The binder covers a patch of loops and short helical stretches beside the redox-active cysteines of a thioredoxin from Lactobacillales. The surface mixes arginines and small polar side chains with exposed isoleucine, proline and tyrosine.

Target sequence: MEQFNQDISVLTSVSIQRALDAIQQHENAIFFIGRATCPYCRLFASKLARVVKEIQATVYFVNSQDITQTDLADFRSTYNIPTVPGFVRIINGKVDVRCDSSMTEQDIKSFIQA

The starting binder has 74 residues in three helices: SETRLIILAILQELDAIVGMARRGRDIETLAGAMERVSGETEARLEEASPADRRELQAELEAIVQEFRDVARQQ

Backbone model:
């Protein structure tokens, strides 16, 4: 979907290994896990993109359509991410997750800035 | 094919749900996720080639059965 690709272009595309590294190194980081083929992900991405542009946040994108990321399923199992869109916040090694495409832009902003 | 790759990605999502069930996460919530994601898989299978449908339908059924087995033990 062209709109989804435009929306995620404001994010930094990475593999799930980047999240594992952030946890191990106690780095603060925010991740969006999703795929263009999911309507809920397209809805979430449009809201996320607007927030990221507004507050100039750094948010990483992990493409769940990329089946070569064989460790993504284990990551999702470990950190309780049952569906996409998965919105993941890492603060000092602690992982918080939201799997809720109905989050408002204000909800998304609050999650990023918490 | 593109359809096959989409289905394979969704099957990886189903595997993650089974993994969460094995870790003792809330079965009721996971059952809802399992139903929604397996439904997406079934819809995509109708677009797949006959050969892919046979193969990937079997994989879907195996994952769903694994979830039921784990859930029954909870």
């Amino acid at each position: 979907m062209e709109q989804f690709n435009q929306d995620i272009s404001v994010l930094t595309s990475v593999s799930i290994q980047r999240a594992l590294d952030a946890i191990q190194q106690h780095e603060n980081a925010i991740f969006f896990i999703g795929r263009a083929t999911c309507p809920y992900c397209r809805l979430f991405a449009s809201k996320l993109a607007r927030v990221v542009k507004e507050i100039q946040a750094t948010v990483y994108f992990v493409n769940s359509q990329d089946i070569t990321q064989t460790d993504l399923a284990d990551f999702r199992s470990t950190y309780n991410i049952p569906t996409v869109p998965g919105f993941v916040r890492i603060i000092n090694g602690k992982v918080d997750v939201r799997c809720d495409s109905s989050m408002t832009e204000q909800d998304i902003k609050s999650f990023i800035q918490a | 094919s593109e359809t096959r790759l989409i289905i394979l990605a969704i099957l990886q999502e189903l595997d993650a749900i089974v993994g969460m069930a094995r870790r003792g996460r809330d079965i009721e919530t996971l059952a809802g996720a399992m139903e929604r994601v397996s439904g997406e898989t079934e819809a995509r299978l109708e677009e797949a080639s006959p050969a892919d449908r046979r193969e990937l339908q079997a994989e879907l059924e195996a994952i769903v059965q694994e979830f039921r087995d784990v859930a029954r033990q909870q």

All structures and binding changes here are computed, not measured.

At the start, the binder's first helix lies across the patch. Its early turns meet target T37, Q65 and I67, its E13 forms a salt bridge with target R35, and its later turns cover the target's stretch from A73 to P82. From the second helix, E40 and R44 reach target R35 and T37, respectively. Substitutions always refer to the binder, and each design is compared with the reference, the best design up to that point.

## Design 1: V37->I

Compared with the reference, the binder carrying V37->I shows a predicted loss of affinity. Binder V37, in the second helix, only grazes target T83. With isoleucine the model cannot place the binder reliably. The extra methyl group may be awkward here, but so light a contact explains little. Valine stays.

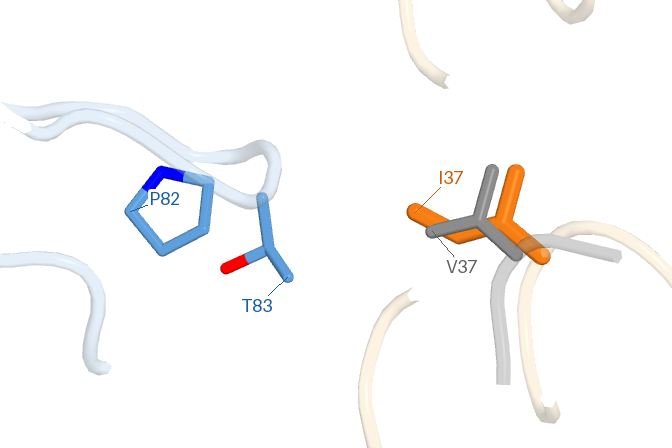
V37->I near target P82 and T83, with the old side chain gray, the new one orange and target residues blue. These views use one predicted model apiece and draw its polar contacts as dashes; the description keeps to bonds found in a majority of the models.

## Design 2: E13->Y/R23->K

For the binder carrying E13->Y/R23->K, predicted association is strongly disfavored relative to the reference. Both positions are in the first helix, where E13 pairs with target R35 and lies against R76, while R23 rests on target S77 and T78 and hydrogen-bonds to the latter. Tyrosine removes the negative charge, and lysine keeps a positive charge but lacks arginine's broad guanidinium group. No dependable binding mode emerges, and either substitution could be responsible.

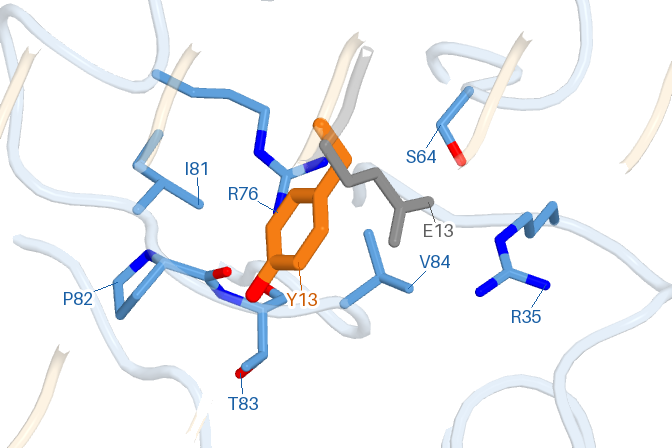
E13->Y laid onto the earlier design's pose, among target residues including R35, R76 and P82.

## Design 3: I10->L/R44->W

The I10->L/R44->W variant is a keeper, predicted to bind better. In the first helix, I10 sits against target R35, which leucine only brushes. In the second, R44 hydrogen-bonds to the backbone of target T37, whereas tryptophan makes just a light contact with that residue.

Elsewhere, binder L5 gains contact with target I67, and binder R36 now meets target Y40 and hydrogen-bonds to the V84 backbone, while binder I17 loosens from target P82. The benefit may come from this resettling, though neither substitution can be credited alone. Both enter the reference.

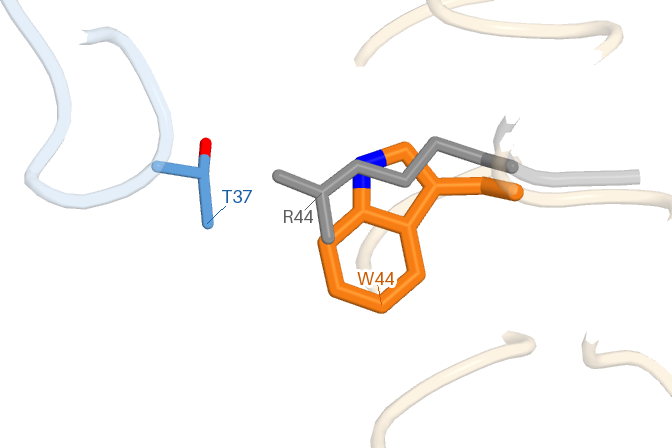
R44->W beside target T37.

## Design 4: A58->R

Against the new reference, the binder carrying A58->R shows essentially no change in predicted affinity. Position 58 is in the third helix, and neither alanine nor arginine keeps any contact with the target. The added charge apparently has nothing to act on, and it is not retained.

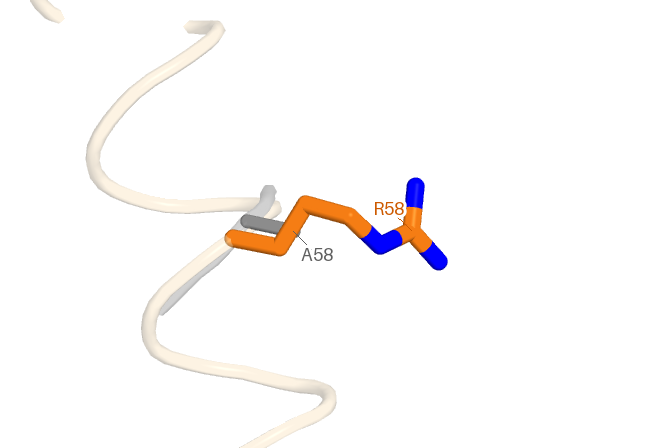
A58->R, with no target residue close enough to draw.

## Design 5: E13->L

With E13->L, modelled association is far less favorable than in the reference. Binder E13 by now forms salt bridges with both R35 and R76 of the target. Leucine is similar in size but cannot pair with either arginine, and the model finds no convincing placement for the binder. This substitution stands alone, so it points to a need for the carboxylate, which could also account for design 2.

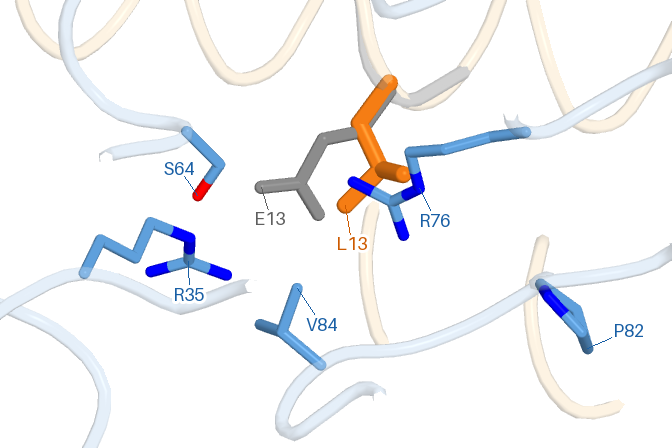
E13->L laid onto the earlier design's pose, near target R35, S64 and R76.

## Design 6: R36->Y

The R36->Y variant is one to keep, with better predicted binding. Binder R36, in the second helix, lies against target Y40 and T83 and hydrogen-bonds to the V84 backbone. Tyrosine keeps only the Y40 contact. A ring may suit that aromatic neighbor better than a flexible, charged chain does, and it has less freedom to lose on binding. Y36 joins L10 and W44 in the reference.

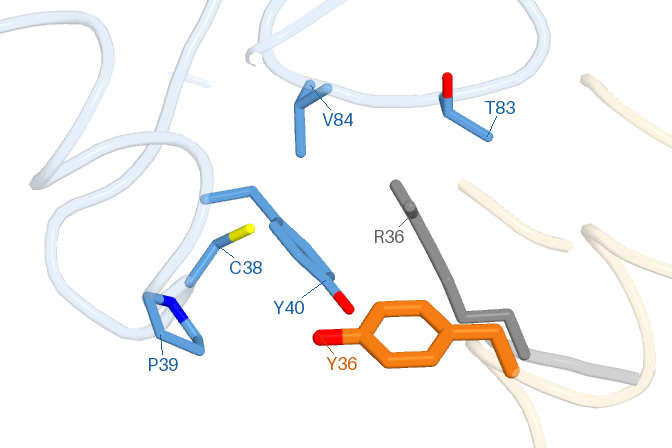
R36->Y beside target P39, Y40, T83 and V84.

## Design 7: T29->F

Relative to the reference, the binder carrying T29->F is predicted to lose affinity. T29, early in the second helix, just reaches target P82, while phenylalanine presses against both P82 and T83. The added contact does not explain the loss, although a bulky ring might disturb how the neighboring binder residues sit. Threonine stays.

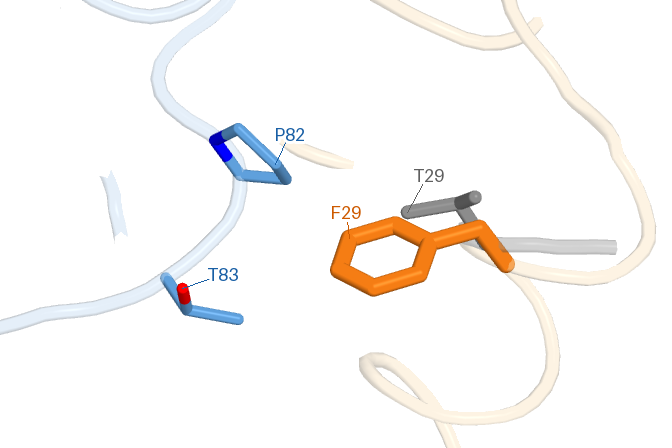
T29->F next to target P82 and T83.

## Design 8: R23->T

For the binder carrying R23->T, computed association is strongly disfavored. Binder R23 stretches from the end of the first helix to lie along target S77 and T78. The much shorter threonine holds no lasting contact, and binder R25, in the following loop, also loses its hydrogen bond to the target's T78 backbone. The long arginine seems to secure this whole end of the interface, and it is retained.

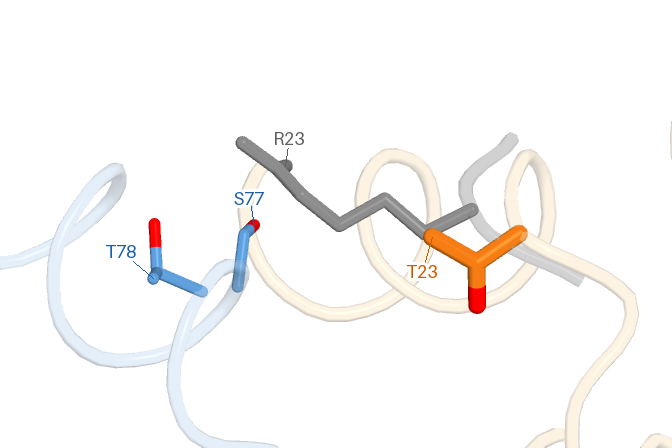
R23->T opposite target S77 and T78.

## Design 9: D15->P

The D15->P variant is dropped, as it is predicted to bind far worse. Binder D15 has no persistent target contact, but it sits in the middle of the first helix, between the contact residues E13 and A16. Proline lacks the amide hydrogen that a helix needs and tends to kink it. A distorted binding helix would explain why the model no longer settles on a complex.

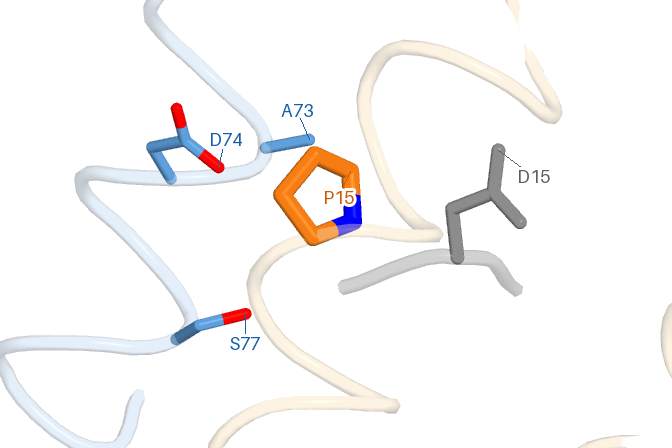
D15->P laid onto the earlier design's pose, near target A73, D74 and S77.

## Design 10: V37->I

Compared with the present reference, the binder carrying V37->I shows about the same predicted affinity. Binder V37 now makes no regular contact, and isoleucine skims target P82 and T83. The same substitution was unfavorable in design 1, before L10, Y36 and W44 were present, so its effect appears to depend on the surroundings. It helps in neither setting, and valine remains.

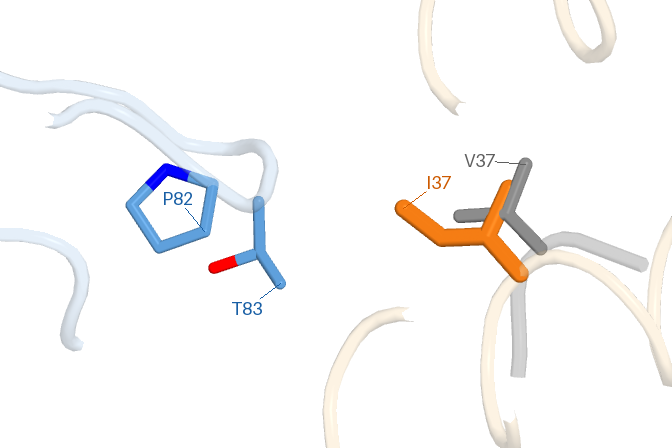
V37->I alongside target P82 and T83.

## Design 11: A9->S

With A9->S, predicted association is less favorable than in the reference. Binder A9, in the first helix, fits against target Q65, and serine does the same. The contacts therefore do not explain the loss. Plausibly the hydroxyl is partly buried without a partner, or serine's weaker preference for helices carries a cost. Alanine is kept.

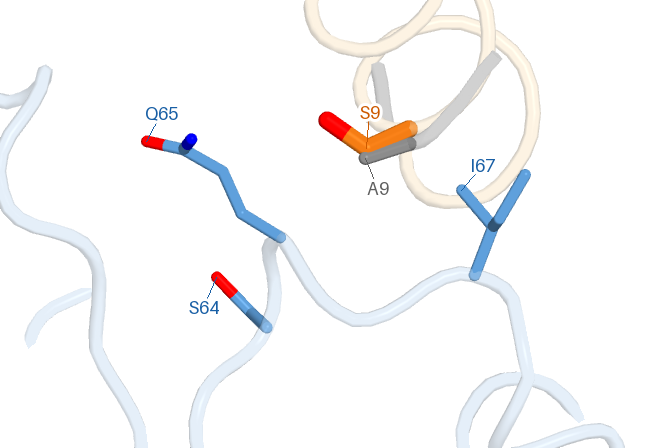
A9->S near target S64, Q65 and I67.

## Design 12: I17->N/R23->S

The I17->N/R23->S variant is set aside, with far weaker predicted binding. Binder I17 lightly touches target P82, and R23 lies along target S77 and T78. Asparagine puts a polar group into a hydrophobic position on the first helix, serine gives up the arginine's reach, and the binder's placement becomes uncertain. Design 8 suggests that shortening R23 could be enough, so the cost of N17 is unknown.

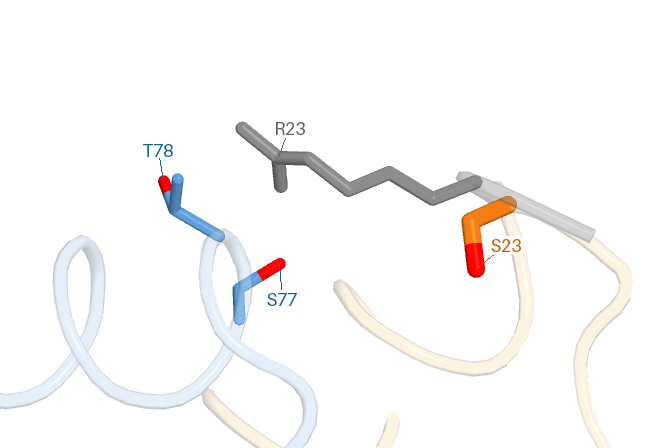
R23->S opposite target S77 and T78.

## Design 13: V64->R

Next to the reference, the binder carrying V64->R shows no real change in computed affinity. Binder position 64 lies in the third helix, clear of the target with either side chain. As at position 58, an arginine away from the interface seems to make little difference, and it is not carried forward.

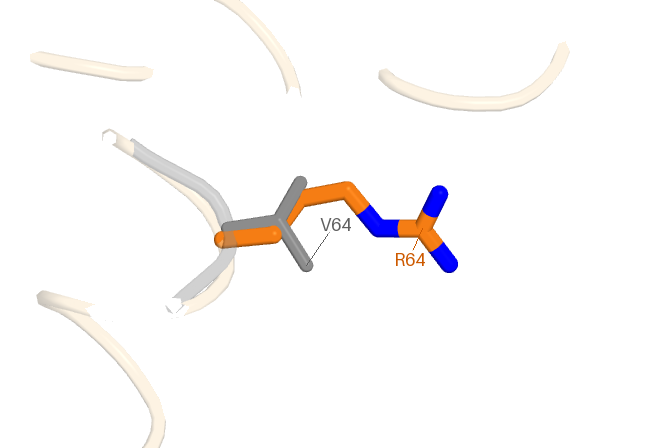
V64->R, with no target residue within drawing range.

## Design 14: L11->F

For the binder carrying L11->F, predicted association is favored over the reference. Position 11 is in the first helix, but neither leucine nor phenylalanine engages the target, and the only change at the interface is that binder L5 loses contact with target I67. The contacts do not account for the gain. The larger ring may steady the helix against the rest of the binder. F11 enters the reference.

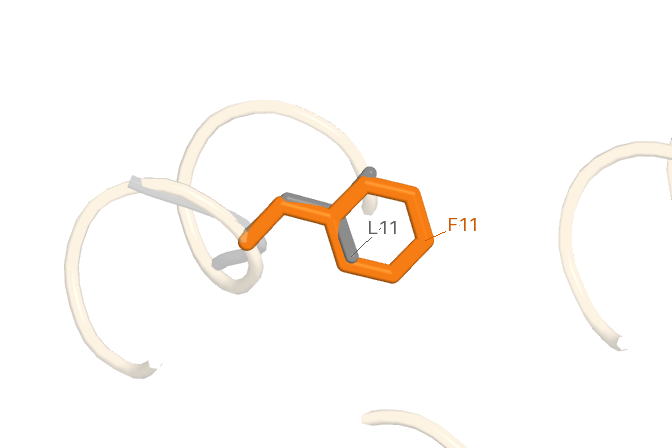
L11->F, with no target residue near enough to show.

## Design 15: A16->Y

The A16->Y variant is dropped for much poorer predicted binding. Binder A16 nestles against target A73, and its backbone hydrogen-bonds to target S77, so the first helix runs very close to the target here. Tyrosine yields no trustworthy model of the complex, probably because its ring cannot fit in a space suited to a methyl group.

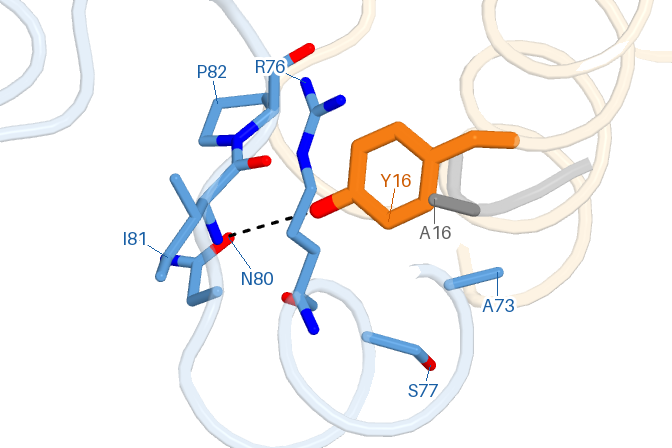
A16->Y among target residues including A73, R76, S77 and P82.

## Design 16: R23->Q

In comparison to the reference, the binder carrying R23->Q shows a large predicted loss of affinity. Binder R23 lies along target S77 and T78 and hydrogen-bonds to T78. Glutamine reaches them only faintly and forms no such bond. Together with the threonine result, this suggests that polarity is not enough and that the site calls for arginine's length and guanidinium group. R23 stays.

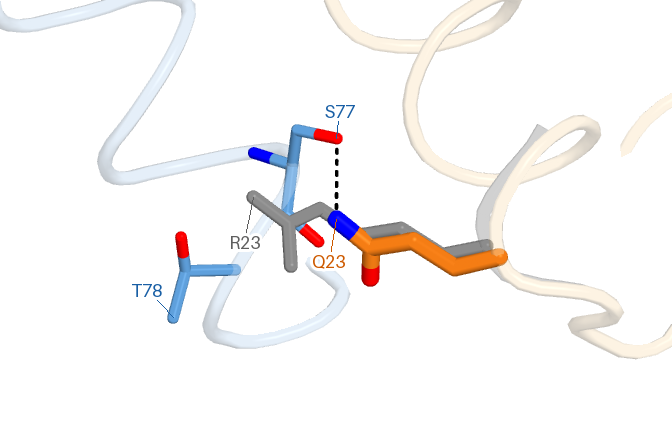
R23->Q facing target S77 and T78.

## Design 17: A9->V/Q12->E

With A9->V/Q12->E, association is predicted to be strongly disfavored. In the first helix, A9 sits against target Q65, while Q12 rests on target I67 and hydrogen-bonds to its backbone. Valine adds branched bulk, and glutamate replaces an amide with a charged group that cannot donate a hydrogen bond. The model gives no reliable arrangement, and the effects cannot be separated. Neither substitution is kept.

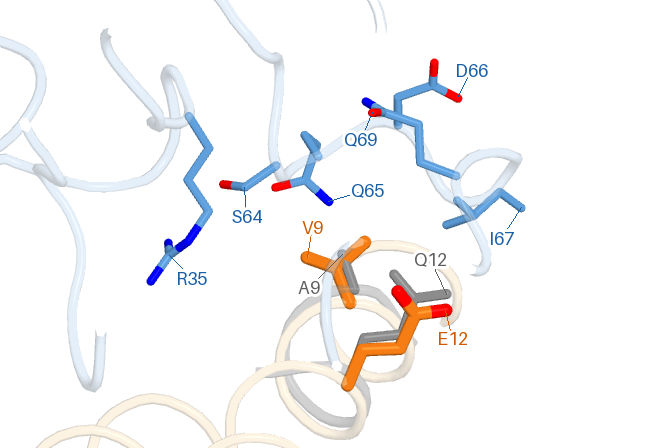
A9->V/Q12->E near target residues including Q65, D66 and I67.

## Design 18: L8->F/E13->I

The L8->F/E13->I variant is discarded, with far worse predicted binding. Binder L8 makes a hydrophobic contact with target I67, and E13 pairs with target R35 and R76 and hydrogen-bonds to S64. Isoleucine can make none of these polar interactions, and the binder has no well-defined position on the target. Losing the glutamate could suffice, as in design 5, so F8 cannot be judged separately.

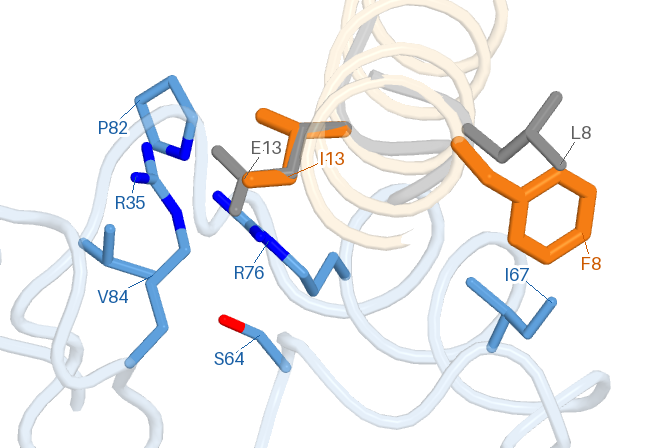
L8->F/E13->I laid onto the earlier design's pose, near target R35, S64, I67 and R76.

## The resulting binder

The best binder overall is design 14, which carries I10->L/L11->F/R36->Y/R44->W. It is predicted to bind far better than the start, and its interface is modelled with confidence.

Final sequence: SETRLIILALFQELDAIVGMARRGRDIETLAGAMEYVSGETEAWLEEASPADRRELQAELEAIVQEFRDVARQQ

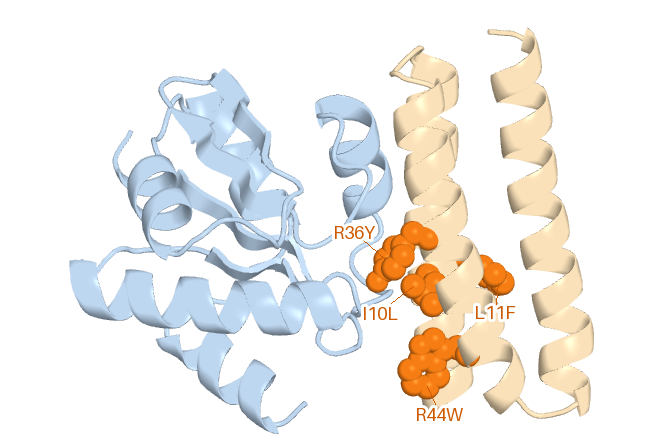
The whole final complex, with the target pale blue, the binder pale orange and the side chains that differ from the start as orange spheres.

## What this target wants

The predictions favor an unbroken first helix with glutamate at binder position 13, facing target R35, R76 and S64, and arginine at 23, reaching target S77 and T78. They favor alanine at 9 and 16, where the helix runs close to target Q65 and A73.

Around these, the binder's L5 backbone bonds to target Q65, I6 meets target T37, and L8 and Q12 cover target I67. Binder M20 spans target S77 and N80 to P82, R25 bonds to the target's T78 backbone, A33 meets target P82, and E40 pairs with target R35. None of these was substituted alone, so their requirements are less certain.

On the second helix, the predictions favor tyrosine at 36 against target Y40. Tryptophan at 44 ends up resting on target T37, though its support comes only in combination with L10. Phenylalanine at 11 is favored without touching the target, while the arginines tried on the third helix add nothing.

The predictions argue against a hydrophobic residue at 13, a shorter side chain at 23, serine at 9, a large ring at 16 and proline within the first helix. Extra bulk toward target P82 and T83, from binder position 29 or 37, is at best neutral in predicted binding.